# A minibinder against a DUF1257 protein

The starting design is a 63-residue minibinder that lays its third strand along a target strand and its helix against a target helix. The target is a DUF1257 domain-containing protein from Bacillales, possibly just one domain of it. All structures and binding effects here are computed, not measured in a laboratory.

Target: MSIELVLIPVGIALTHAAGSLLEKKSGHTYCIQTVMKRQHLLQKALAQYGCSVYELNEQNYQTEVGDIKILFQQNDKGMFEALFDESVEKEHALGFIENLHAEYKYVIQQETYQKLVQRAEEKGLKLESEEIQQDRSILLTFHVN

Starting design: MEEEDDDEEFYFPLGDGDPIKMIISRRDGKLRVKLRIPRNPSNEDNLDEVIDEVIEELAKYKQ

Predicted structure:
Amino acid sequence: MSIELVLIPVGIALTHAAGSLLEKKSGHTYCIQTVMKRQHLLQKALAQYGCSVYELNEQNYQTEVGDIKILFQQNDKGMFEALFDESVEKEHALGFIENLHAEYKYVIQQETYQKLVQRAEEKGLKLESEEIQQDRSILLTFHVN
Amino acid sequence: MEEEDDDEEFYFPLGDGDPIKMIISRRDGKLRVKLRIPRNPSNEDNLDEVIDEVIEELAKYKQ
């Protein structure tokens, strides 16, 4: 799944964000639109990627990658947009978002795995084996007797 | 290839992502169920509902 690059004027970002962080450079930011929709998955992906995460409110998160601050805001479609200071090179920002999105998908896969195994065990179904396949899917085998 | 004719397959969609696939095999009194979790699942608000559906189907084969 690819991430579309969208350059949105700072004014739009100011209507959705905690004011002080965005107002510092209100004419000097750009955003990258993502397809990430769930806040707890984004938080886990950021943590697994190694980023510090600060929740500003339910729809806005600040993170730090080295000295660079990134603000994630949920848009009207429920998707997060990542706001960068204009001094951050766009190729670096796009690479970060691409890697973060890969981590986000990994988090979803891991939660699905954990829930399936847990709930199968609650029903008395015994996990016999698990295997990561060449396409990176996870194959779970249950012995039902 | 005759063993694939005995297999049942179920697909459990996850929004616009790849589905969870279930394969149920019966061979000589042994029942095995395989669940394939895709690399690129979509997590919409319905993930827990889909997982519950998978588990309910799986549980039908418990003896």

The binder's Leu31, Val33, Leu35 and Ile37 make backbone hydrogen bonds with the target's Val144, Phe142, Leu140 and Ile138. Its helix covers the target's Leu116 and sets acidic side chains against Lys115 and Arg119.

Below, substitutions are always in the binder, and three-letter names refer to the target unless marked otherwise. Each trial is compared with the parent sequence, the best design so far.

## The paired strands and adjoining helix

Trial 1 changes valine 33 to leucine, arginine 36 to isoleucine and arginine 39 to leucine. The valine touches Val144, arginine 36 bonds with Asp135 and Ser137, and arginine 39 lies against Arg136. The calculation is indifferent. Isoleucine trades the polar bonds for packing on Leu139, suggesting that they are replaceable.

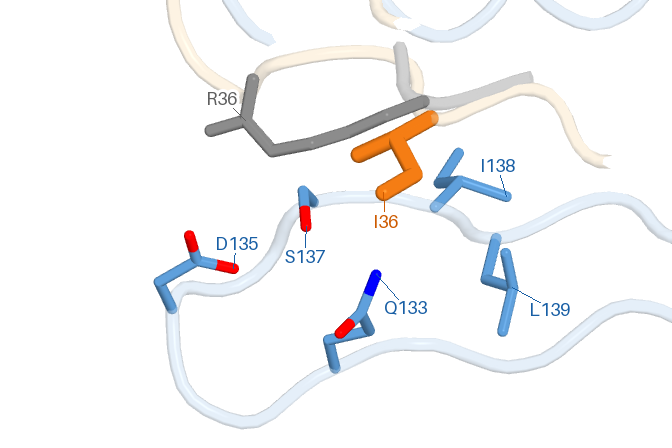
Arginine 36 to isoleucine near Asp135, Ser137 and Leu139, with the old side chain gray, the new one orange and the target's residues blue. These views use one predicted model apiece and draw its polar contacts as dashes; some don't hold up in repeat predictions, and the text doesn't count them.

Trial 2 takes valine 33 to leucine again, with aspartate 48 to tryptophan and lysine 62 to tyrosine. The aspartate pairs with Lys115 and Arg119; the lysine touches Lys123 and Leu125. Little change is expected. Tryptophan gives up the salt bridges, perhaps offset by tyrosine reaching Val144 and the His143 backbone.

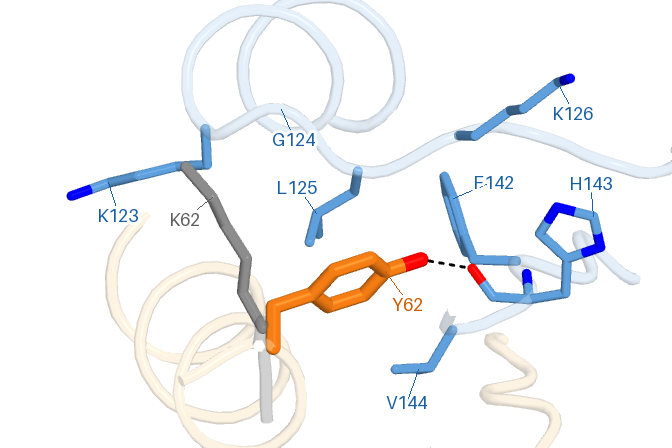
Lysine 62 to tyrosine beside Leu125, His143 and Val144.

Trial 3 combines leucine 35 to tyrosine, proline 41 to phenylalanine and aspartate 48 to tyrosine. The leucine rests on Leu116 and Phe142, the proline on Ile108 and Gln109, and the aspartate holds its salt bridges. The calculation strongly disfavors the set. The binder shifts, and position 35 pairs with Ile138 instead of Leu140, possibly because tyrosine overfills the leucine's space.

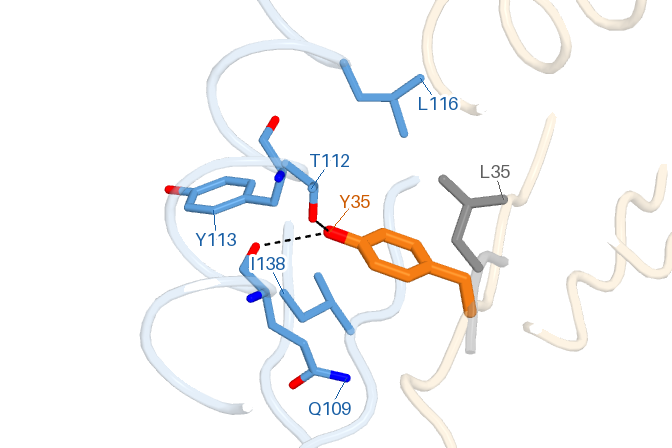
Leucine 35 to tyrosine near Tyr113, Leu116 and Ile138, with the old binder laid onto the new pose.

Trial 4 changes isoleucine 51 to leucine, over Thr112, Lys115, Leu116 and Arg119, and glutamine 63 to glutamate, where the chain end grazes Val144 and Asn145. The prediction is essentially unchanged. Leucine, similarly nonpolar, keeps all of that packing except Thr112.

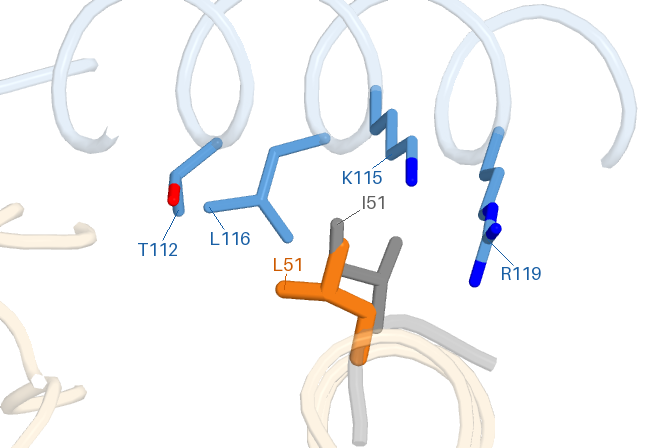
Isoleucine 51 to leucine among Thr112, Lys115, Leu116 and Arg119.

Trial 5 pairs glycine 29 to histidine, in a loop brushing Asn145, with leucine 35 to tyrosine, between Leu116 and Phe142. This is expected to hurt. The strand again slips out of register, which points to the substitution shared with trial 3, tyrosine 35.

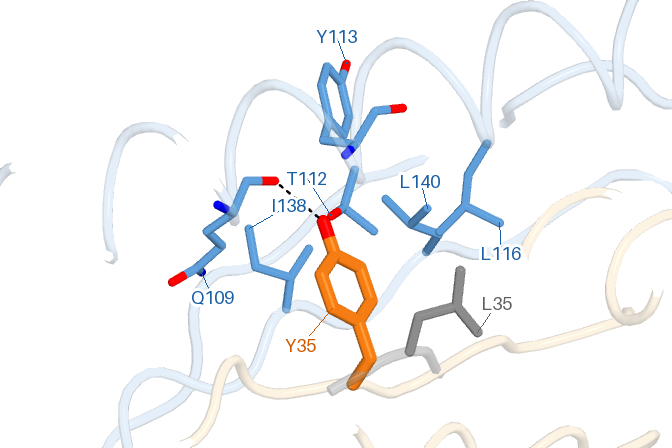
Leucine 35 to tyrosine near Gln109, Leu116 and Ile138, with the old binder overlaid on the new pose.

## The helix face and chain end

Trial 6 changes isoleucine 51 to alanine and isoleucine 55 to threonine, where both isoleucines pack on Leu116 and Arg119. The calculation shows no clear preference. Both smaller residues leave Leu116 but still touch Arg119, so full bulk appears dispensable here.

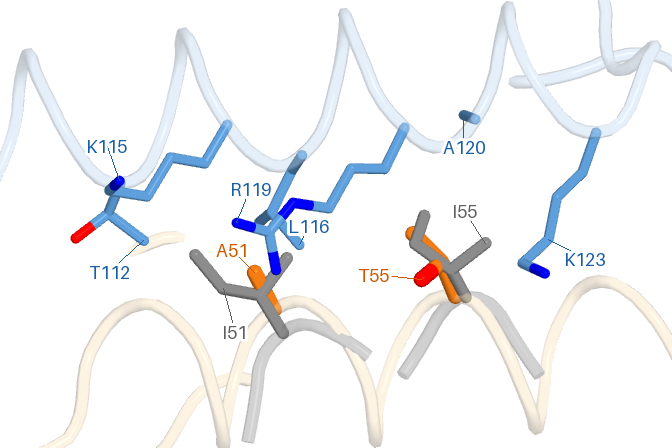
Isoleucine 51 to alanine and isoleucine 55 to threonine, facing Leu116, Arg119 and Lys123.

Trial 7 brings glutamate 3 to asparagine, leucine 58 to methionine and lysine 62 to arginine. The glutamate has no lasting target contact, the leucine meets Leu125 and Phe142, and the lysine meets Lys123 and Leu125. The calculation favors this design, which becomes the parent sequence. Methionine keeps the leucine's partners, and arginine lies along Gly124 and Leu125. The fit may be closer, but no single substitution can be credited.

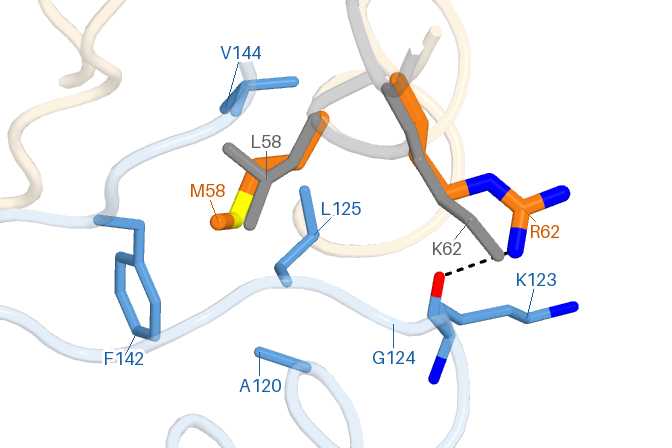
Leucine 58 to methionine and lysine 62 to arginine around Gly124, Leu125 and Phe142.

## The central strand and its neighbors

Trial 8 changes isoleucine 20 to tyrosine, lysine 34 to asparagine and arginine 39 to tyrosine. The originals respectively graze Thr112 and Leu116, touch Thr141, and lie against Arg136. The combination is disfavored by the calculation. Each newcomer makes hydrogen bonds, but binder Val33 and Ile37 lose some packing, which may outweigh them.

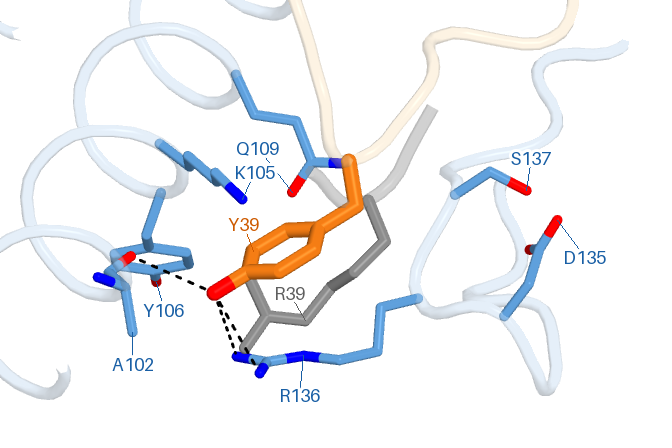
Arginine 39 to tyrosine near Ala102, Lys105, Tyr106 and Arg136.

In trial 9, the substitutions are leucine 35 to methionine, at Leu116 and Phe142, and aspartate 45 to asparagine, at a salt bridge with Lys37. They are expected to hurt. Methionine loses Leu116 and the neutral amide loses the bridge; either could be responsible.

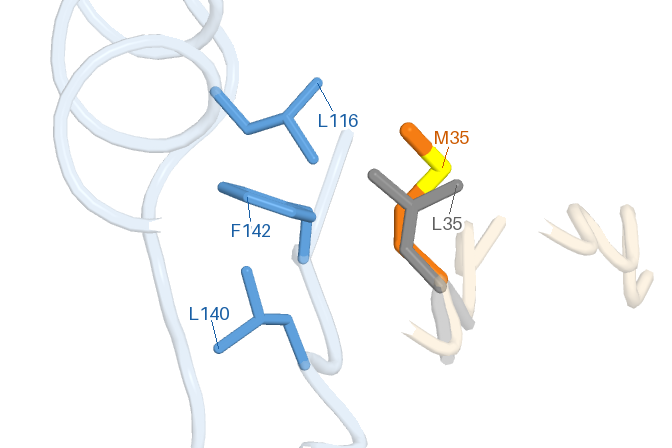
Leucine 35 to methionine beside Leu116, Leu140 and Phe142.

## Along the helix to the last loop

Trial 10 makes aspartate 48 to isoleucine, isoleucine 55 to tyrosine and glutamine 63 to arginine. The aspartate bridges Lys115 and Arg119, the isoleucine packs from Leu116 to Lys123, and the glutamine skims the target's end. The calculation disfavors them. Tyrosine keeps its predecessor's partners, while position 48 nearly disengages. Losing those bridges may contribute, although trial 2 tolerates it.

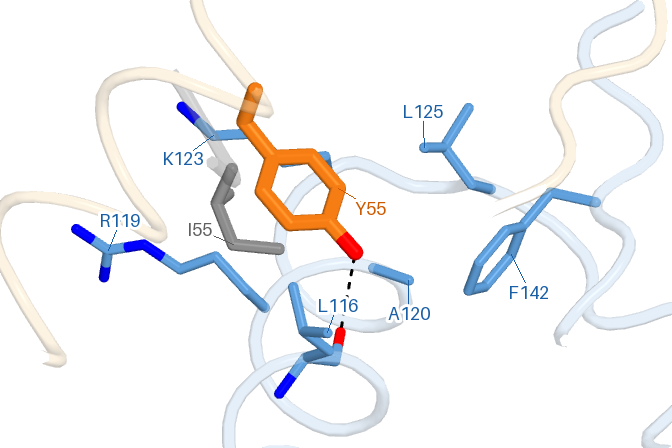
Isoleucine 55 to tyrosine against Leu116, Arg119, Ala120 and Lys123.

Trial 11 returns methionine 58 to leucine, on Leu125 and Phe142, and changes arginine 62 to glutamate, by Gly124, Leu125 and the Lys123 backbone. This is expected to hurt. Leucine now misses Phe142, and glutamate only packs on Lys123, so thinner coverage of the nonpolar patch is a plausible cause.

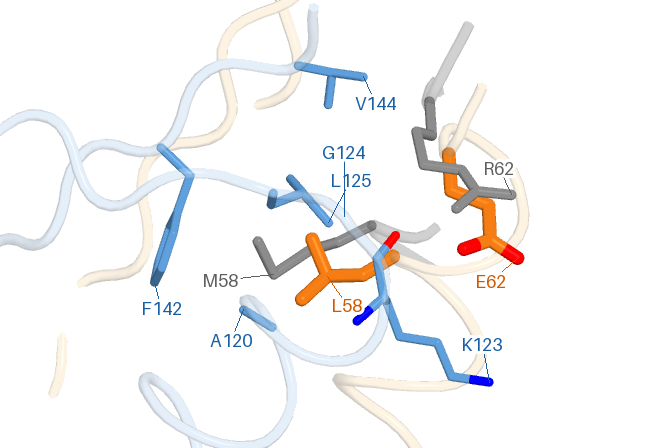
Methionine 58 to leucine and arginine 62 to glutamate near Lys123, Leu125 and Phe142.

## Both ends of the strand

Trial 12 changes leucine 31 to valine, opposite Val144, and proline 41 to asparagine, against Ile108. The pair is expected to help and enters the parent sequence. Valine keeps the same contacts and asparagine makes only glancing ones, while binder Lys34 gains a hydrogen bond to Thr141 and binder Arg39 reaches Tyr106. Valine's strand preference or a freer loop could explain this.

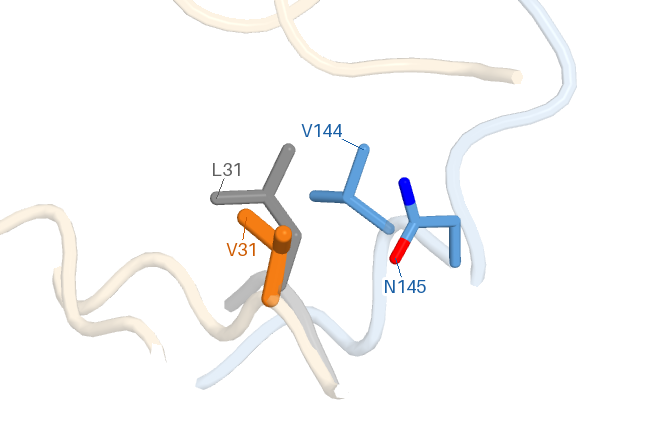
Leucine 31 to valine beside Val144 and Asn145.

Trial 13 tries valine 31 to alanine, arginine 39 to lysine and aspartate 48 to glutamate. The valine packs on Val144, the arginine on Tyr106, Gln109 and Arg136, and the aspartate pairs with Lys115 and Arg119. The result is disfavored by the calculation. Glutamate preserves the bridges, but alanine loses its packing and lysine retains only Arg136, suggesting that shape matters beyond charge.

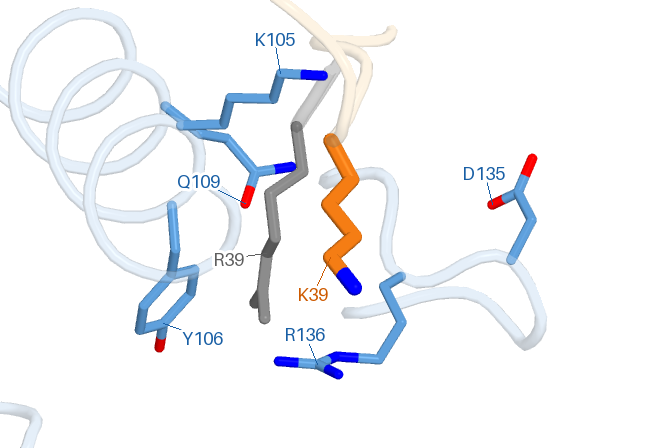
Arginine 39 to lysine near Tyr106, Gln109 and Arg136.

## The Leu125 patch and its surroundings

Trial 14 changes valine 33 to lysine, isoleucine 55 to arginine and methionine 58 to arginine. These positions cover, in order, Val144; Arg119, Ala120 and Lys123; and Leu125 and Phe142. This is expected to hurt badly. Position 58 loses steady contact, and arginine 55 sits close to Lys123. Charge repulsion and lost nonpolar packing probably combine.

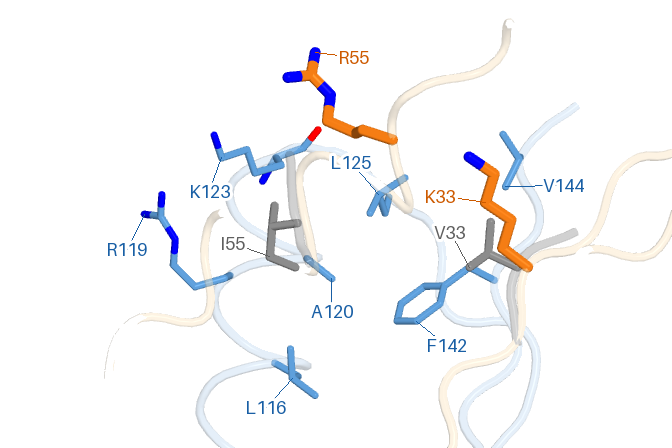
Valine 33 to lysine and isoleucine 55 to arginine, with Lys123, Phe142 and Val144.

Trial 15 couples lysine 34 to histidine, at the Thr141 hydrogen bond, with arginine 62 to tyrosine, on Leu125 and Val144. The calculation rates it about even. Histidine keeps the bond and tyrosine covers the same patch plus His143, so both seem adequate stand-ins.

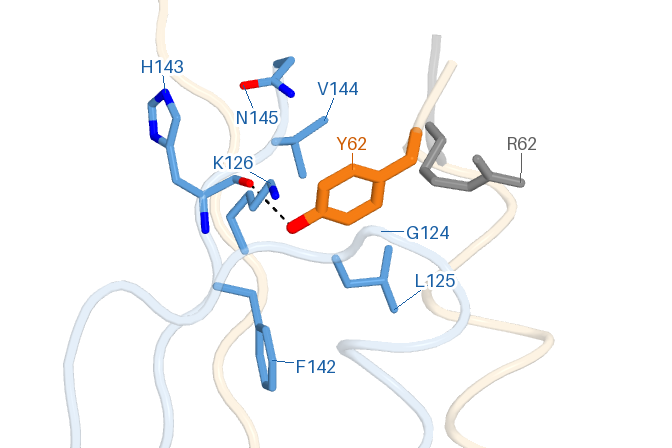
Arginine 62 to tyrosine near Leu125, His143 and Val144.

## The connecting loop and the groove

Trial 16 changes glutamate 44 to lysine, aspartate 52 to histidine and tyrosine 61 to histidine. The acids pair with Arg38 and Arg119 respectively, and the tyrosine brushes Val144 and Asn145. No real difference is expected. Histidine 52 disengages, but lysine finds Glu111 and binder Glu56 finds Lys123, so these salt bridges appear exchangeable.

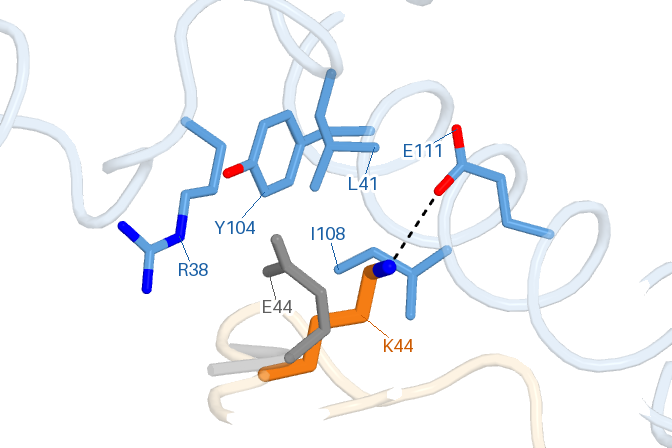
Glutamate 44 to lysine among Arg38, Leu41, Ile108 and Glu111.

Trial 17 makes valine 33 to threonine, arginine 39 to lysine and leucine 47 to glutamine. The valine touches Val144, the arginine Tyr106, Gln109 and Arg136, and the leucine Glu111, Thr112 and Lys115. The calculation disfavors the trio. Threonine loses its packing, and lysine again keeps only Arg136. Glutamine's new hydrogen bonds to Thr112 and Lys115 apparently do not compensate.

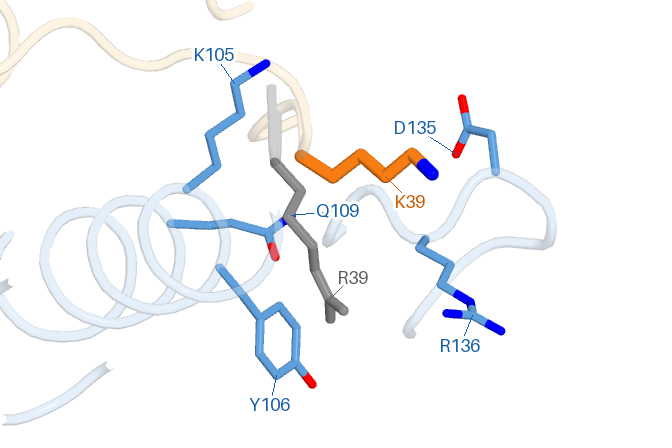
Arginine 39 to lysine beside Tyr106, Gln109 and Arg136.

Trial 18 changes isoleucine 20 to leucine, isoleucine 37 to leucine and methionine 58 to phenylalanine. The first grazes Thr112 and Leu116, the second nestles among Thr112, Tyr113, Leu116 and Leu140, and the third meets Leu125 and Phe142. This is expected to hurt. Positions 37 and 58 keep their partners, and although binder Glu44 loses its Arg38 bridge, the contacts offer no clear explanation.

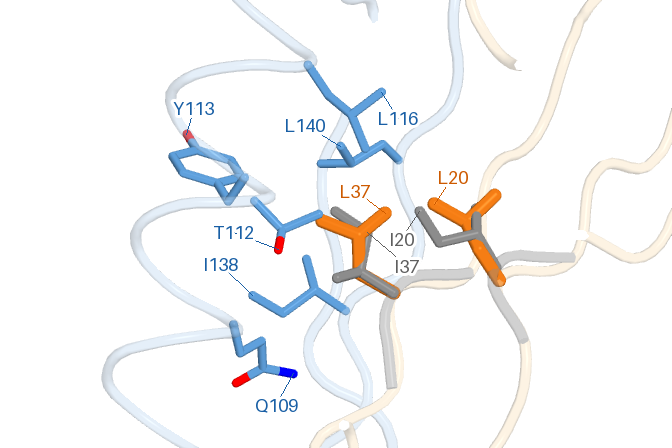
Isoleucine 37 to leucine and isoleucine 20 to leucine near Thr112, Tyr113, Leu116 and Leu140.

Trial 19 pairs asparagine 41 to glutamine, just within reach of Lys105 and Ile108, with isoleucine 51 to glutamate, over Lys115, Leu116 and Arg119. The calculation disfavors it. Glutamine packs on Ile108, while glutamate leaves Arg119 and forms no salt bridge. An unpaired charge against Leu116 may be costly, since leucine and alanine are tolerated here.

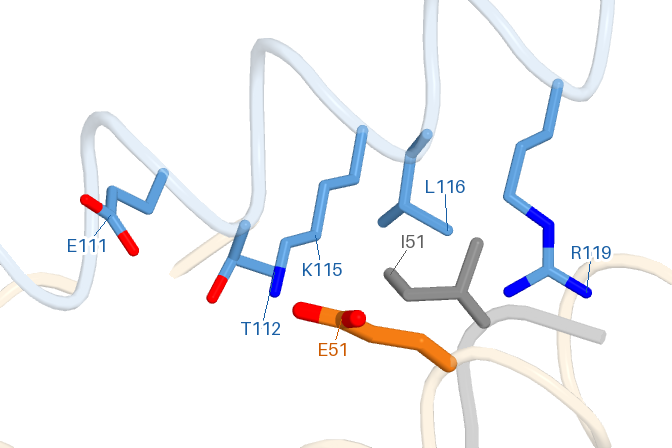
Isoleucine 51 to glutamate facing Lys115, Leu116 and Arg119.

## What this target wants

The best design is that of trial 12, carrying asparagine 3, valine 31, asparagine 41, methionine 58 and arginine 62. The calculation strongly favors it over the start and models its interface with confidence.

Final design: MENEDDDEEFYFPLGDGDPIKMIISRRDGKVRVKLRIPRNNSNEDNLDEVIDEVIEEMAKYRQ

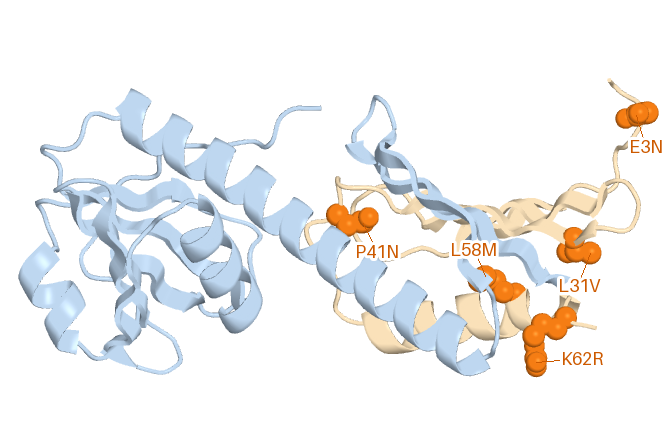
The final complex, with the target pale blue, the binder pale orange and side chains that differ from the start as orange spheres.

The predictions favor a binder strand paired in register from Ile138 to Val144, with valine at 31, valine or leucine at 33, leucine at 35 and isoleucine at 37. On the helix, they favor nonpolar residues at 47 and 51, isoleucine or the smaller threonine at 55, and methionine at 58 against Leu125 and Phe142. Arginine or tyrosine suits 62, and arginine is preferred to lysine at 39. Acids at 44, 45, 48 and 52 complement the target's basic residues, though some of their bridges can be traded.

Most substitutions come in groups, so individual blame is uncertain. Still, the predictions argue against tyrosine at 35, charges at 33, 51, 55 or 58, and giving up nonpolar packing for extra hydrogen bonds.